# Mutating a nanobody against olivetolic acid cyclase

Our target was olivetolic acid cyclase from Cannabis sativa.

Target sequence: MAVKHLIVLKFKDEITEAQKEEFFKTYVNLVNIIPAMKDVYWGKDVTQKNKEEGYTHIVEVTFESVETIQDYIIHPAHVGFGDVYRSFWEKLLIFDYTPRK

Starting nanobody, numbered sequentially rather than by an antibody scheme: DVQLVESGGGLVQPGGSLRLSCAASESISGLGPMAWYRQGPGEQRELVAVITLTGFTKYADSVKGRFTISRDNAKNMVYLLMSNLRPEDTAVYYCNRFIEGPWGQGTQVTVSS

Predicted structure:
């Protein structure tokens, strides 16, 4: 059963646009390294209906199952990404869900 | 395939300094974050330092304040300046993409009196 992993994030004020672009480019490349990751998309909030909350960007990753999310979490490339880049964000919201129609 | 060639290792006394170099066969701007790793005798390879394309750096706690990573994107070079070296820094040092890639042969650093 496919699972969508959503990450909604706010960067710290000092993070430049070039650093944000590098952040997402580096994250997206994890799909080439971590077998559990199937697709990655990211984007900036275009309607800004939640501007007061401060979140500006979203990432969406597809996994084959909840179990494969654990494989991603413990993967050295994901851990390493976090070790370098966690200082870029101020806060995150994470949802994992199985799409329904 | 990117090829990475490490150099600059050697024998040095405790408290000494070395500068390691990493030459890449492809543009390191296209490779993203670059890193130095090391592997001591009988140990697993461990991350030492990372430098991102925009110049953000991160260091292992054991080397903070003693090692400096840098990159020259125009020359496709990554460097590790090591100072105040200790016997515990003895290892083969490897340059690589931060998000893994093929490993070179590394360069041996030996800190001994």
């Amino acid at each position: 059963m496919a699972v969508k992993h959503l990450i909604v994030l706010k960067f710290k004020d000092e993070i430049t646009e070039a650093q944000k672009e590098e952040f997402f480019k580096t994250y997206v490349n994890l799909v080439n390294i971590i077998p559990a990751m199937k697709d990655v998309y990211w984007g900036k909030d275009v309607t800004q209906k939640n501007k007061e909350e401060g979140y500006t960007h979203i990432v969406e990753v597809t996994f084959e199952s909840v179990e494969t999310i654990q494989d991603y979490i413990i993967h050295p490339a994901h851990v390493g990404f976090g070790d370098v880049y966690r200082s870029f964000w101020e806060k995150l919201l994470i949802f994992d869900y199985t799409p329904r129609k | 395939d990117v090829q990475l060639v490490e150099s600059g290792g050697g024998l040095v006394q405790p408290g000494g300094s070395l500068r390691l170099s990493c030459a890449a066969s492809e543009s390191i701007s296209g490779l993203g974050p670059m890193a130095w790793y090391r592997q001591g005798p009988g140990e697993q390879r461990e991350l030492v330092a990372v430098i991102t394309l925009t110049g953000f750096t991160k260091y292992a706690d054991s080397v903070k304040g003693r090692f400096t990573i840098s990159r020259d994107n125009a020359k496709n070079m990554v460097y590790l300046l090591m100072s105040n070296l200790r016997p515990e820094d003895t290892a083969v040092y490897y340059c690589n993409r931060f998000i893994e890639g093929p490993w070179g042969q590394g360069t041996q650093v030996t800190v001994s009196s």

Every structure and binding effect here was computed, not measured, and could be mistaken.

## P33N and R97T

We began with P33N and R97T. The binder's Pro33, in CDR1, rested against target Thr26, while its Arg97, in CDR3, grazed target Asn29. The predicted consequence was weakened binding. No reliable pose emerged, so we could not say which mutation mattered, and the starting nanobody remained our baseline.

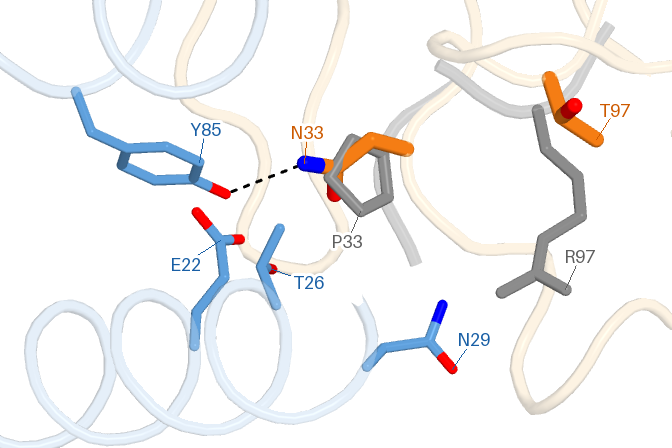
P33N and R97T near target Thr26 and Asn29, with old side chains gray, new ones orange and target residues blue. Here and below, any dashes link polar atoms that lie close in one sampled model; the description keeps to bonds found in a majority of the models.

## I99Y and E100Q

Next came I99Y and E100Q in CDR3. Ile99 lay against the target's Thr26, Leu30 and Ile33, and Glu100 just brushed that isoleucine. For predicted binding, the pair was beneficial, and it became the baseline. Tyr99 covered target Ile33, Pro76 and Ala77, and Gln100 settled against Ile33. An aromatic ring and an uncharged neighbor plausibly suited this nonpolar patch.

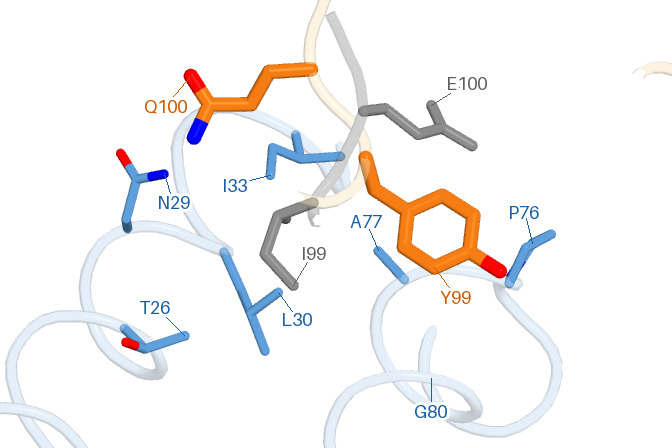
I99Y and E100Q with target Thr26, Leu30, Ile33, Pro76 and Ala77.

## T52S, L53F and F56L

Over in CDR2, Thr52 touched target Glu22 and Tyr85, the Leu53 backbone hydrogen-bonded to that glutamate, and Phe56 lay on target Val84 and Phe88. In this model, T52S, L53F and F56L appeared to leave the binder worse at binding. The pose was uncertain, though trimming two contacting side chains may have cost packing.

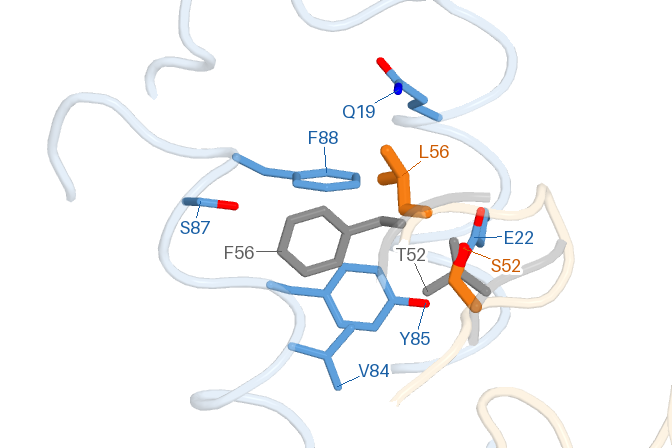
T52S and F56L with target Glu22, Val84, Tyr85 and Phe88.

## G32Q, T52H and L53K

Binder Gly32 had no consistent partner, whereas Thr52 and Leu53 both met target Glu22. With G32Q, T52H and L53K in place, the binder was predicted to fall far below the baseline. We had no dependable pose, but the added bulk may have crowded the loops.

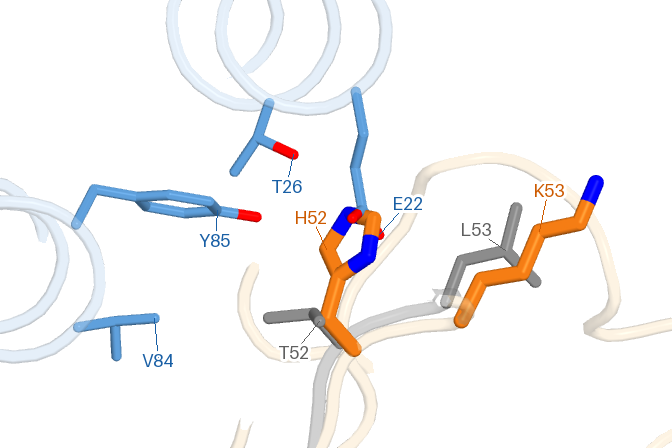
T52H and L53K laid onto the earlier design's pose, near target Glu22 and Tyr85.

## T54Q and F98Y

In CDR2, Thr54 touched target Gln19 and hydrogen-bonded to Glu22. In CDR3, Phe98 sat against target Gly80, Phe81 and Val84. The computed consequence of T54Q with F98Y was weaker binding. Without a settled pose, the contacts offered no explanation.

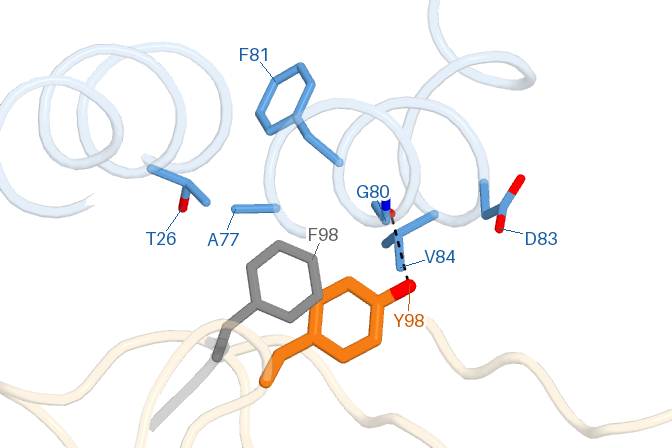
F98Y with target Gly80, Phe81 and Val84.

## G32T and F98Y

Here F98Y, at that same patch, came with G32T, at the glycine that lacked a partner. For modelled binding, this was detrimental. Thr32 only skimmed target Thr26, and binder Pro33 lost its contact there. Tyr98 kept target Gly80 and Val84 but not Phe81, so lost packing was a plausible cause.

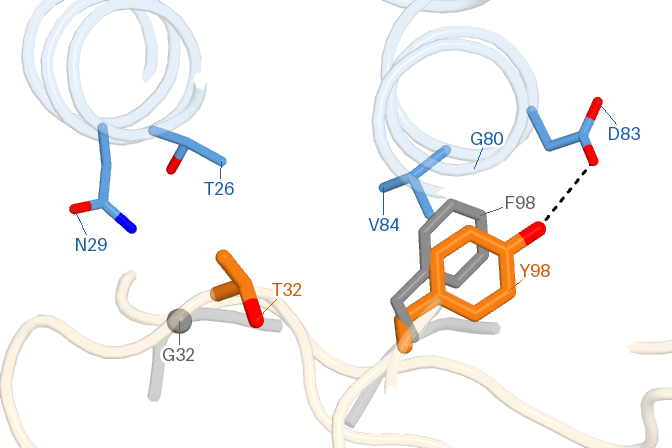
G32T and F98Y near target Thr26, Gly80 and Val84, with the old binder laid onto the new pose.

## T52N and F98Y

We then saw F98Y paired with T52N, at the threonine touching target Glu22 and Tyr85. In the model, the pair appeared to leave the binder much worse at binding. It yielded no trustworthy pose to explain why, and the baseline stood.

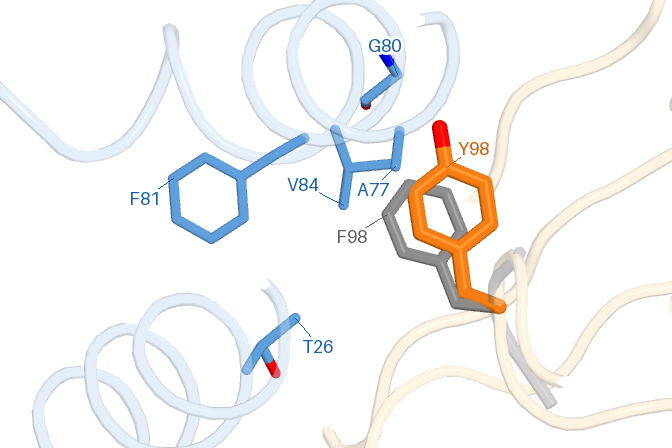
F98Y with target Ala77, Gly80, Phe81 and Val84.

## G32T, P33M and F56I

Binder Gly32 still lacked a partner, Pro33 touched target Thr26, and Phe56 covered target Val84 and Phe88. With G32T, P33M and F56I, the binder was predicted to outperform the baseline, and replaced it.

Thr32 hydrogen-bonded to target Thr26 and leaned on Glu22 and Lys25. Met33 spanned target Thr26 and Val84, while Ile56 retained Phe88. The binder also gained hydrogen bonds from the Gly30 backbone to target Lys25 and from Gln100 to target Asn29, and its Phe98 traded target Phe81 for Ala77. A better-anchored CDR1 probably outweighed some lost packing on target Val84 and Tyr85, though no mutation could be credited alone.

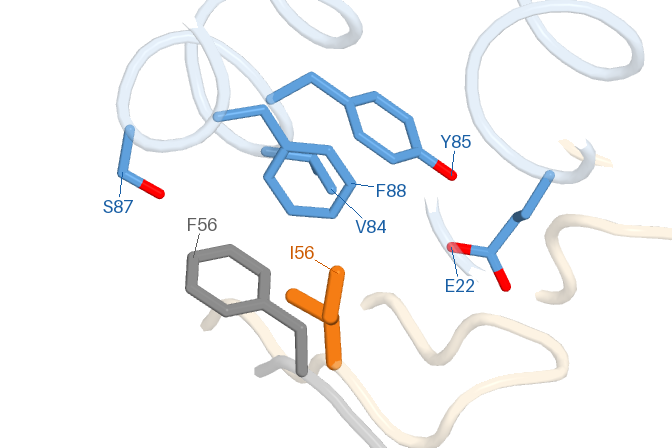
F56I with target Val84, Tyr85 and Phe88.

## G30I, K58R and F98L

Besides that backbone bond from Gly30 to target Lys25, the binder now had Lys58 against target Val84 and Phe98 against target Ala77 and Gly80. The predicted consequence of G30I, K58R and F98L was greatly weakened binding. The pose was unresolved. Glycine permits backbone shapes that isoleucine resists, which may have contributed.

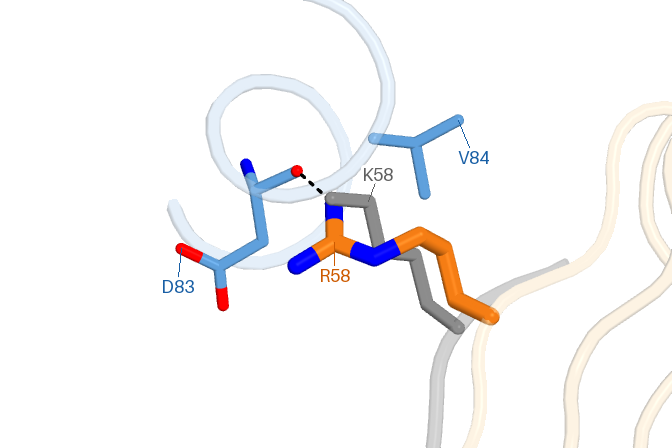
K58R with target Asp83 and Val84.

## T54Q

Now take T54Q alone. Binder Thr54 touched target Gln19 and Glu22, hydrogen-bonding to the glutamate through both backbone and side chain. For predicted binding, the mutation was detrimental. Gln54 kept the backbone bond and packing on Glu22, but lost the side-chain bond and Gln19. In this arrangement, the short hydroxyl apparently fitted better.

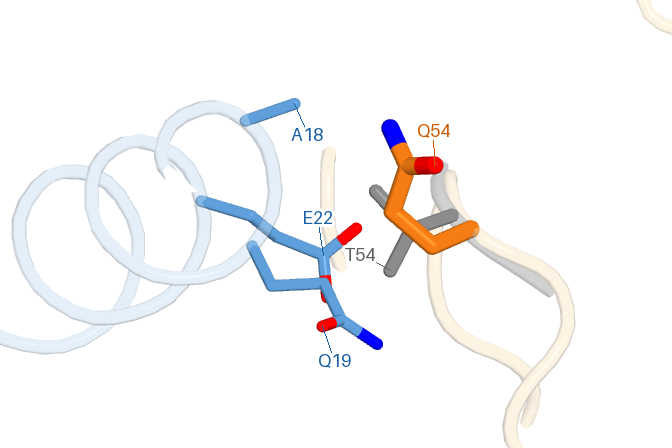
T54Q with target Ala18, Gln19 and Glu22.

## Y99R and Q100L

Back in CDR3, Tyr99 covered target Pro76 and Ala77, while Gln100 hydrogen-bonded to target Asn29 and touched Ile33. In this model, Y99R and Q100L appeared to make binding worse. Arg99 formed a salt bridge with target Asp83 and touched Pro76 and Val79, but Leu100, whose side chain cannot hydrogen-bond, merely grazed Ile33. The pose shifted, and CDR1 lost its hold on target Glu22 and Lys25. The salt bridge seemingly did not repay those losses.

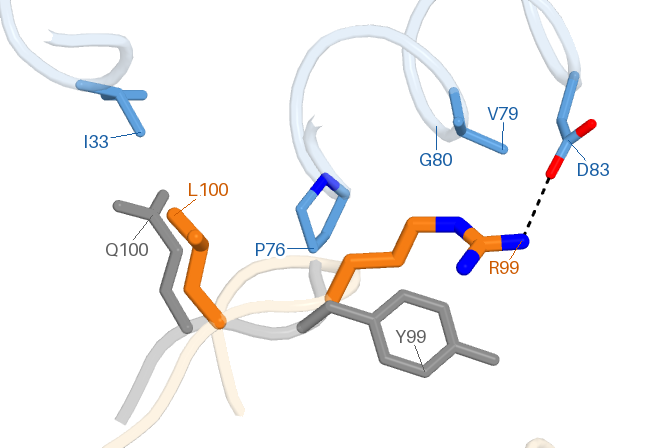
Y99R and Q100L near target Ile33, Pro76, Val79 and Asp83, with the old binder laid onto the new pose.

## M33L and L53H

Binder Met33 bridged target Thr26 and Val84, and Leu53 bonded to target Glu22 through its backbone. With M33L and L53H, the binder was expected to underperform the baseline. Leu33 exchanged target Val84 for Tyr85, and binder Thr54 lost target Gln19. His53 actually added packing and a hydrogen bond to Glu22, so the contacts did not clearly explain the decline.

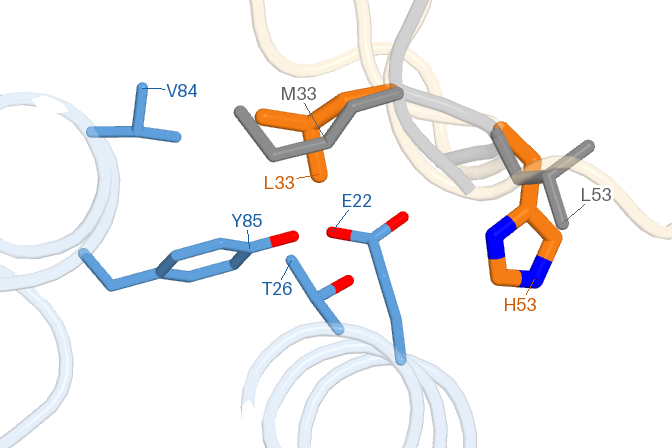
M33L and L53H with target Glu22, Thr26, Val84 and Tyr85.

## G30V, L53T and Y99N

G30V, L53T and Y99N spanned all three loops, at the backbone bonds to target Lys25 and Glu22 and the ring over target Pro76 and Ala77. The modelled consequence was far weaker binding. No pose was convincing, but losing either the flexible glycine or the broad ring could have hurt.

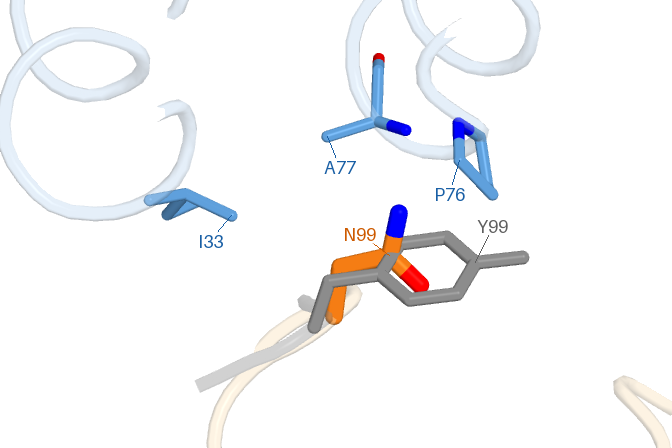
Y99N with target Ile33, Pro76 and Ala77.

## T32Y, L53A and I56Y

The binder's Thr32 hydrogen-bonded to target Thr26, its Leu53 backbone held target Glu22, and its Ile56 touched target Phe88. For predicted binding, T32Y, L53A and I56Y were highly detrimental. The pose was unclear, though tyrosine may have been too large for the threonine's place.

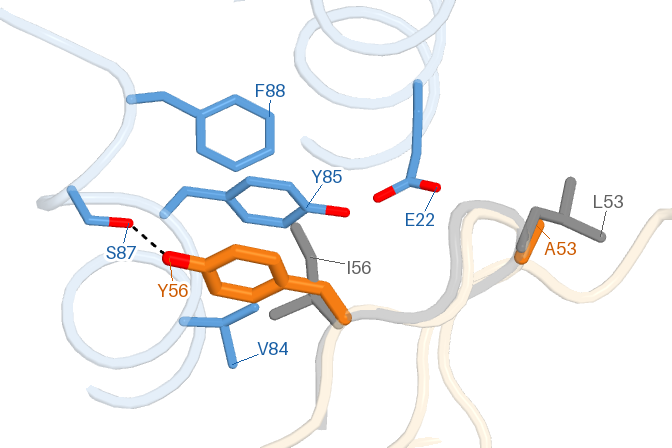
L53A and I56Y with target Glu22, Val84 and Phe88.

## T52Y and L53R

Binder Thr52 and Leu53 both hydrogen-bonded to target Glu22. In the model, T52Y and L53R appeared to leave the binder far worse at binding, with no credible pose. Like lysine earlier, a positive charge near the glutamate did not rescue a design carrying a ring at binder position 52.

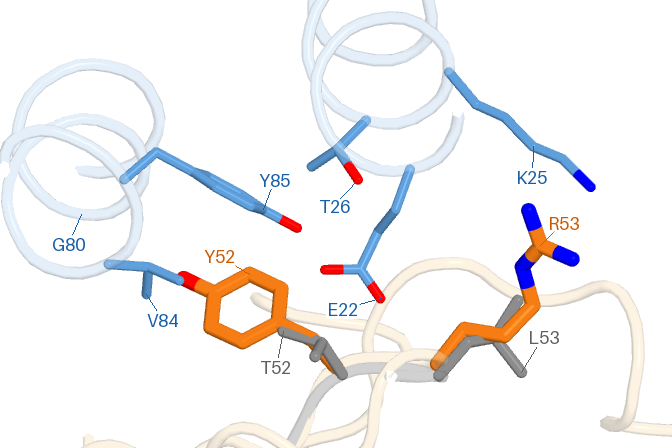
T52Y and L53R laid onto the earlier design's pose, near target Glu22, Val84 and Tyr85.

## G30D, V50F and T54A

The binder's Gly30 bonded to target Lys25, its Val50 hardly reached target Val84, and its Thr54 gripped target Glu22. With G30D, V50F and T54A, the binder was predicted to trail the baseline badly. We could not place it reliably. Alanine lacked the bonding hydroxyl, but that was only one possible cause.

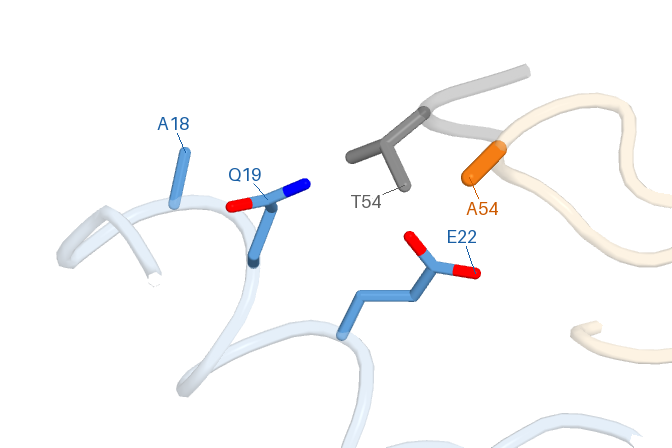
T54A with target Ala18, Gln19 and Glu22.

## T52N and F98Y

T52N and F98Y returned, now alongside Thr32, Met33 and Ile56. Thr52 was hydrogen-bonded to target Glu22, and Phe98 lay on target Ala77 and Gly80. The predicted consequence was strengthened binding, giving us a new baseline.

Asn52 kept the glutamate bond and reached target Val84 and Tyr85. Tyr98 hydrogen-bonded to the backbone of target Ala77 and Phe81, which phenylalanine's ring could not do. Binder Met33, Leu53 and Lys58 gained packing, while Thr54 let go of target Glu22. Notice that this pair had previously scored far below its baseline. The three intervening mutations presumably changed how it could sit.

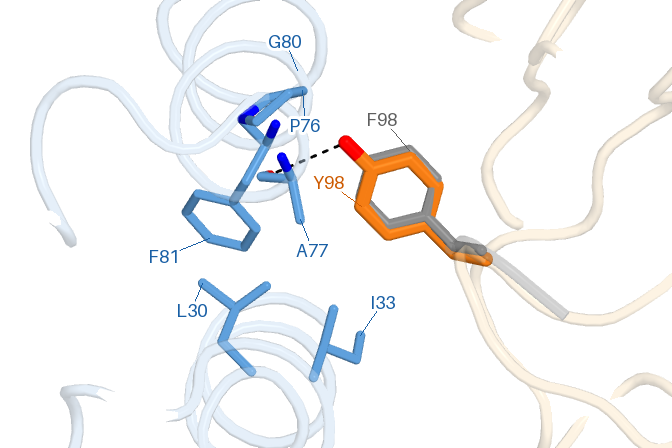
F98Y with target Ala77, Gly80 and Phe81.

## T54Q

T54Q also came round again, with binder Thr54 now touching only target Gln19. For computed binding, it was beneficial, and we carried it forward. Gln54 hydrogen-bonded to target Gln19 and Glu22 and lay against Phe88, while binder Asn52 gave up its Glu22 bond and Ile56 left Phe88. This time threonine had no bond to lose, and the longer amide probably bridged the gap.

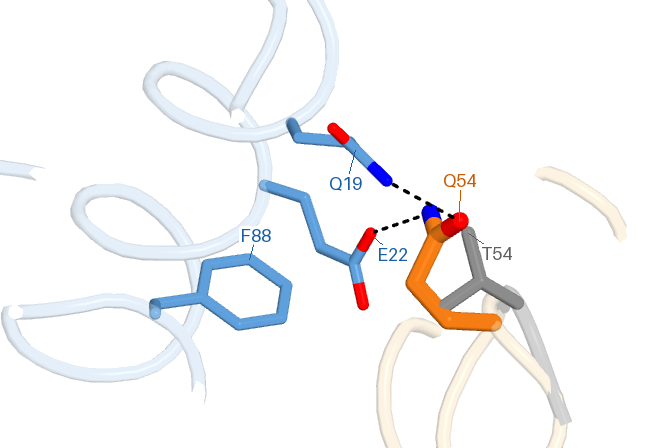
T54Q with target Gln19, Glu22 and Phe88.

## G30L and Y99L

Binder Gly30 still bonded to target Lys25, and Tyr99 covered target Ile33, Pro76 and Ala77. In this model, G30L and Y99L appeared to make binding much worse, and we kept the baseline. No firm pose emerged. The loss of glycine's flexibility or tyrosine's broad face might have been responsible.

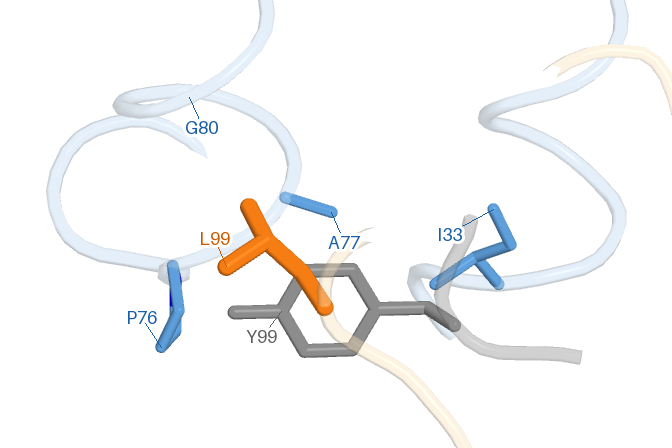
Y99L with target Ile33, Pro76 and Ala77.

## What the predictions favored

The best design carried G32T, P33M, T52N, T54Q, F56I, F98Y, I99Y and E100Q. It had a confidently modelled interface and was predicted to bind far better than the start.

Final sequence: DVQLVESGGGLVQPGGSLRLSCAASESISGLTMMAWYRQGPGEQRELVAVINLQGITKYADSVKGRFTISRDNAKNMVYLLMSNLRPEDTAVYYCNRYYQGPWGQGTQVTVSS

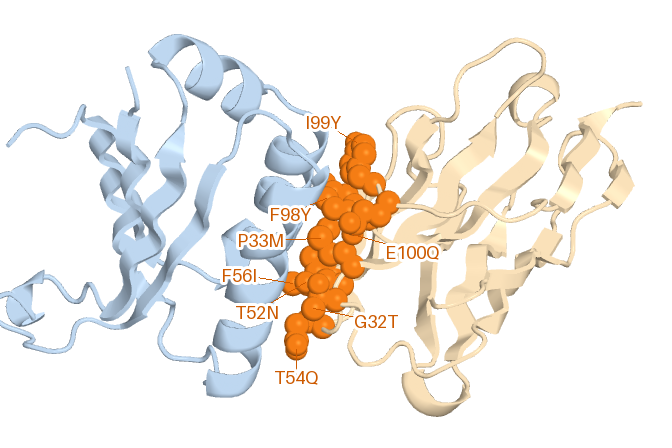
The whole final complex, with the target pale blue, the binder pale orange and side chains that differ from the start as orange spheres.

So what did this helical surface want? In CDR1, the predictions favored glycine at 30, its backbone bonded to target Lys25, a small hydroxyl at 32 for target Thr26, and flexible methionine at 33 reaching target Val84 and Tyr85. In CDR2, they favored compact Asn52 and Ile56 against target Val84, Leu53 and the long amide of Gln54 at target Glu22, and Lys58 paired with target Asp83. In CDR3, they favored Tyr98 bonding to the target backbone, Tyr99 covering target Ile33, Pro76 and Ala77, and Gln100 bonding to target Asn29.

They disfavored designs that put rings at binder position 52 or replaced Gly30, Leu53 or Tyr99, although those mutations never came alone. Nor did an extra salt bridge or hydrogen bond guarantee a gain. And the preferences at binder positions 52, 54 and 98 were conditional: the same mutations lowered or raised predicted binding depending on the residues around them.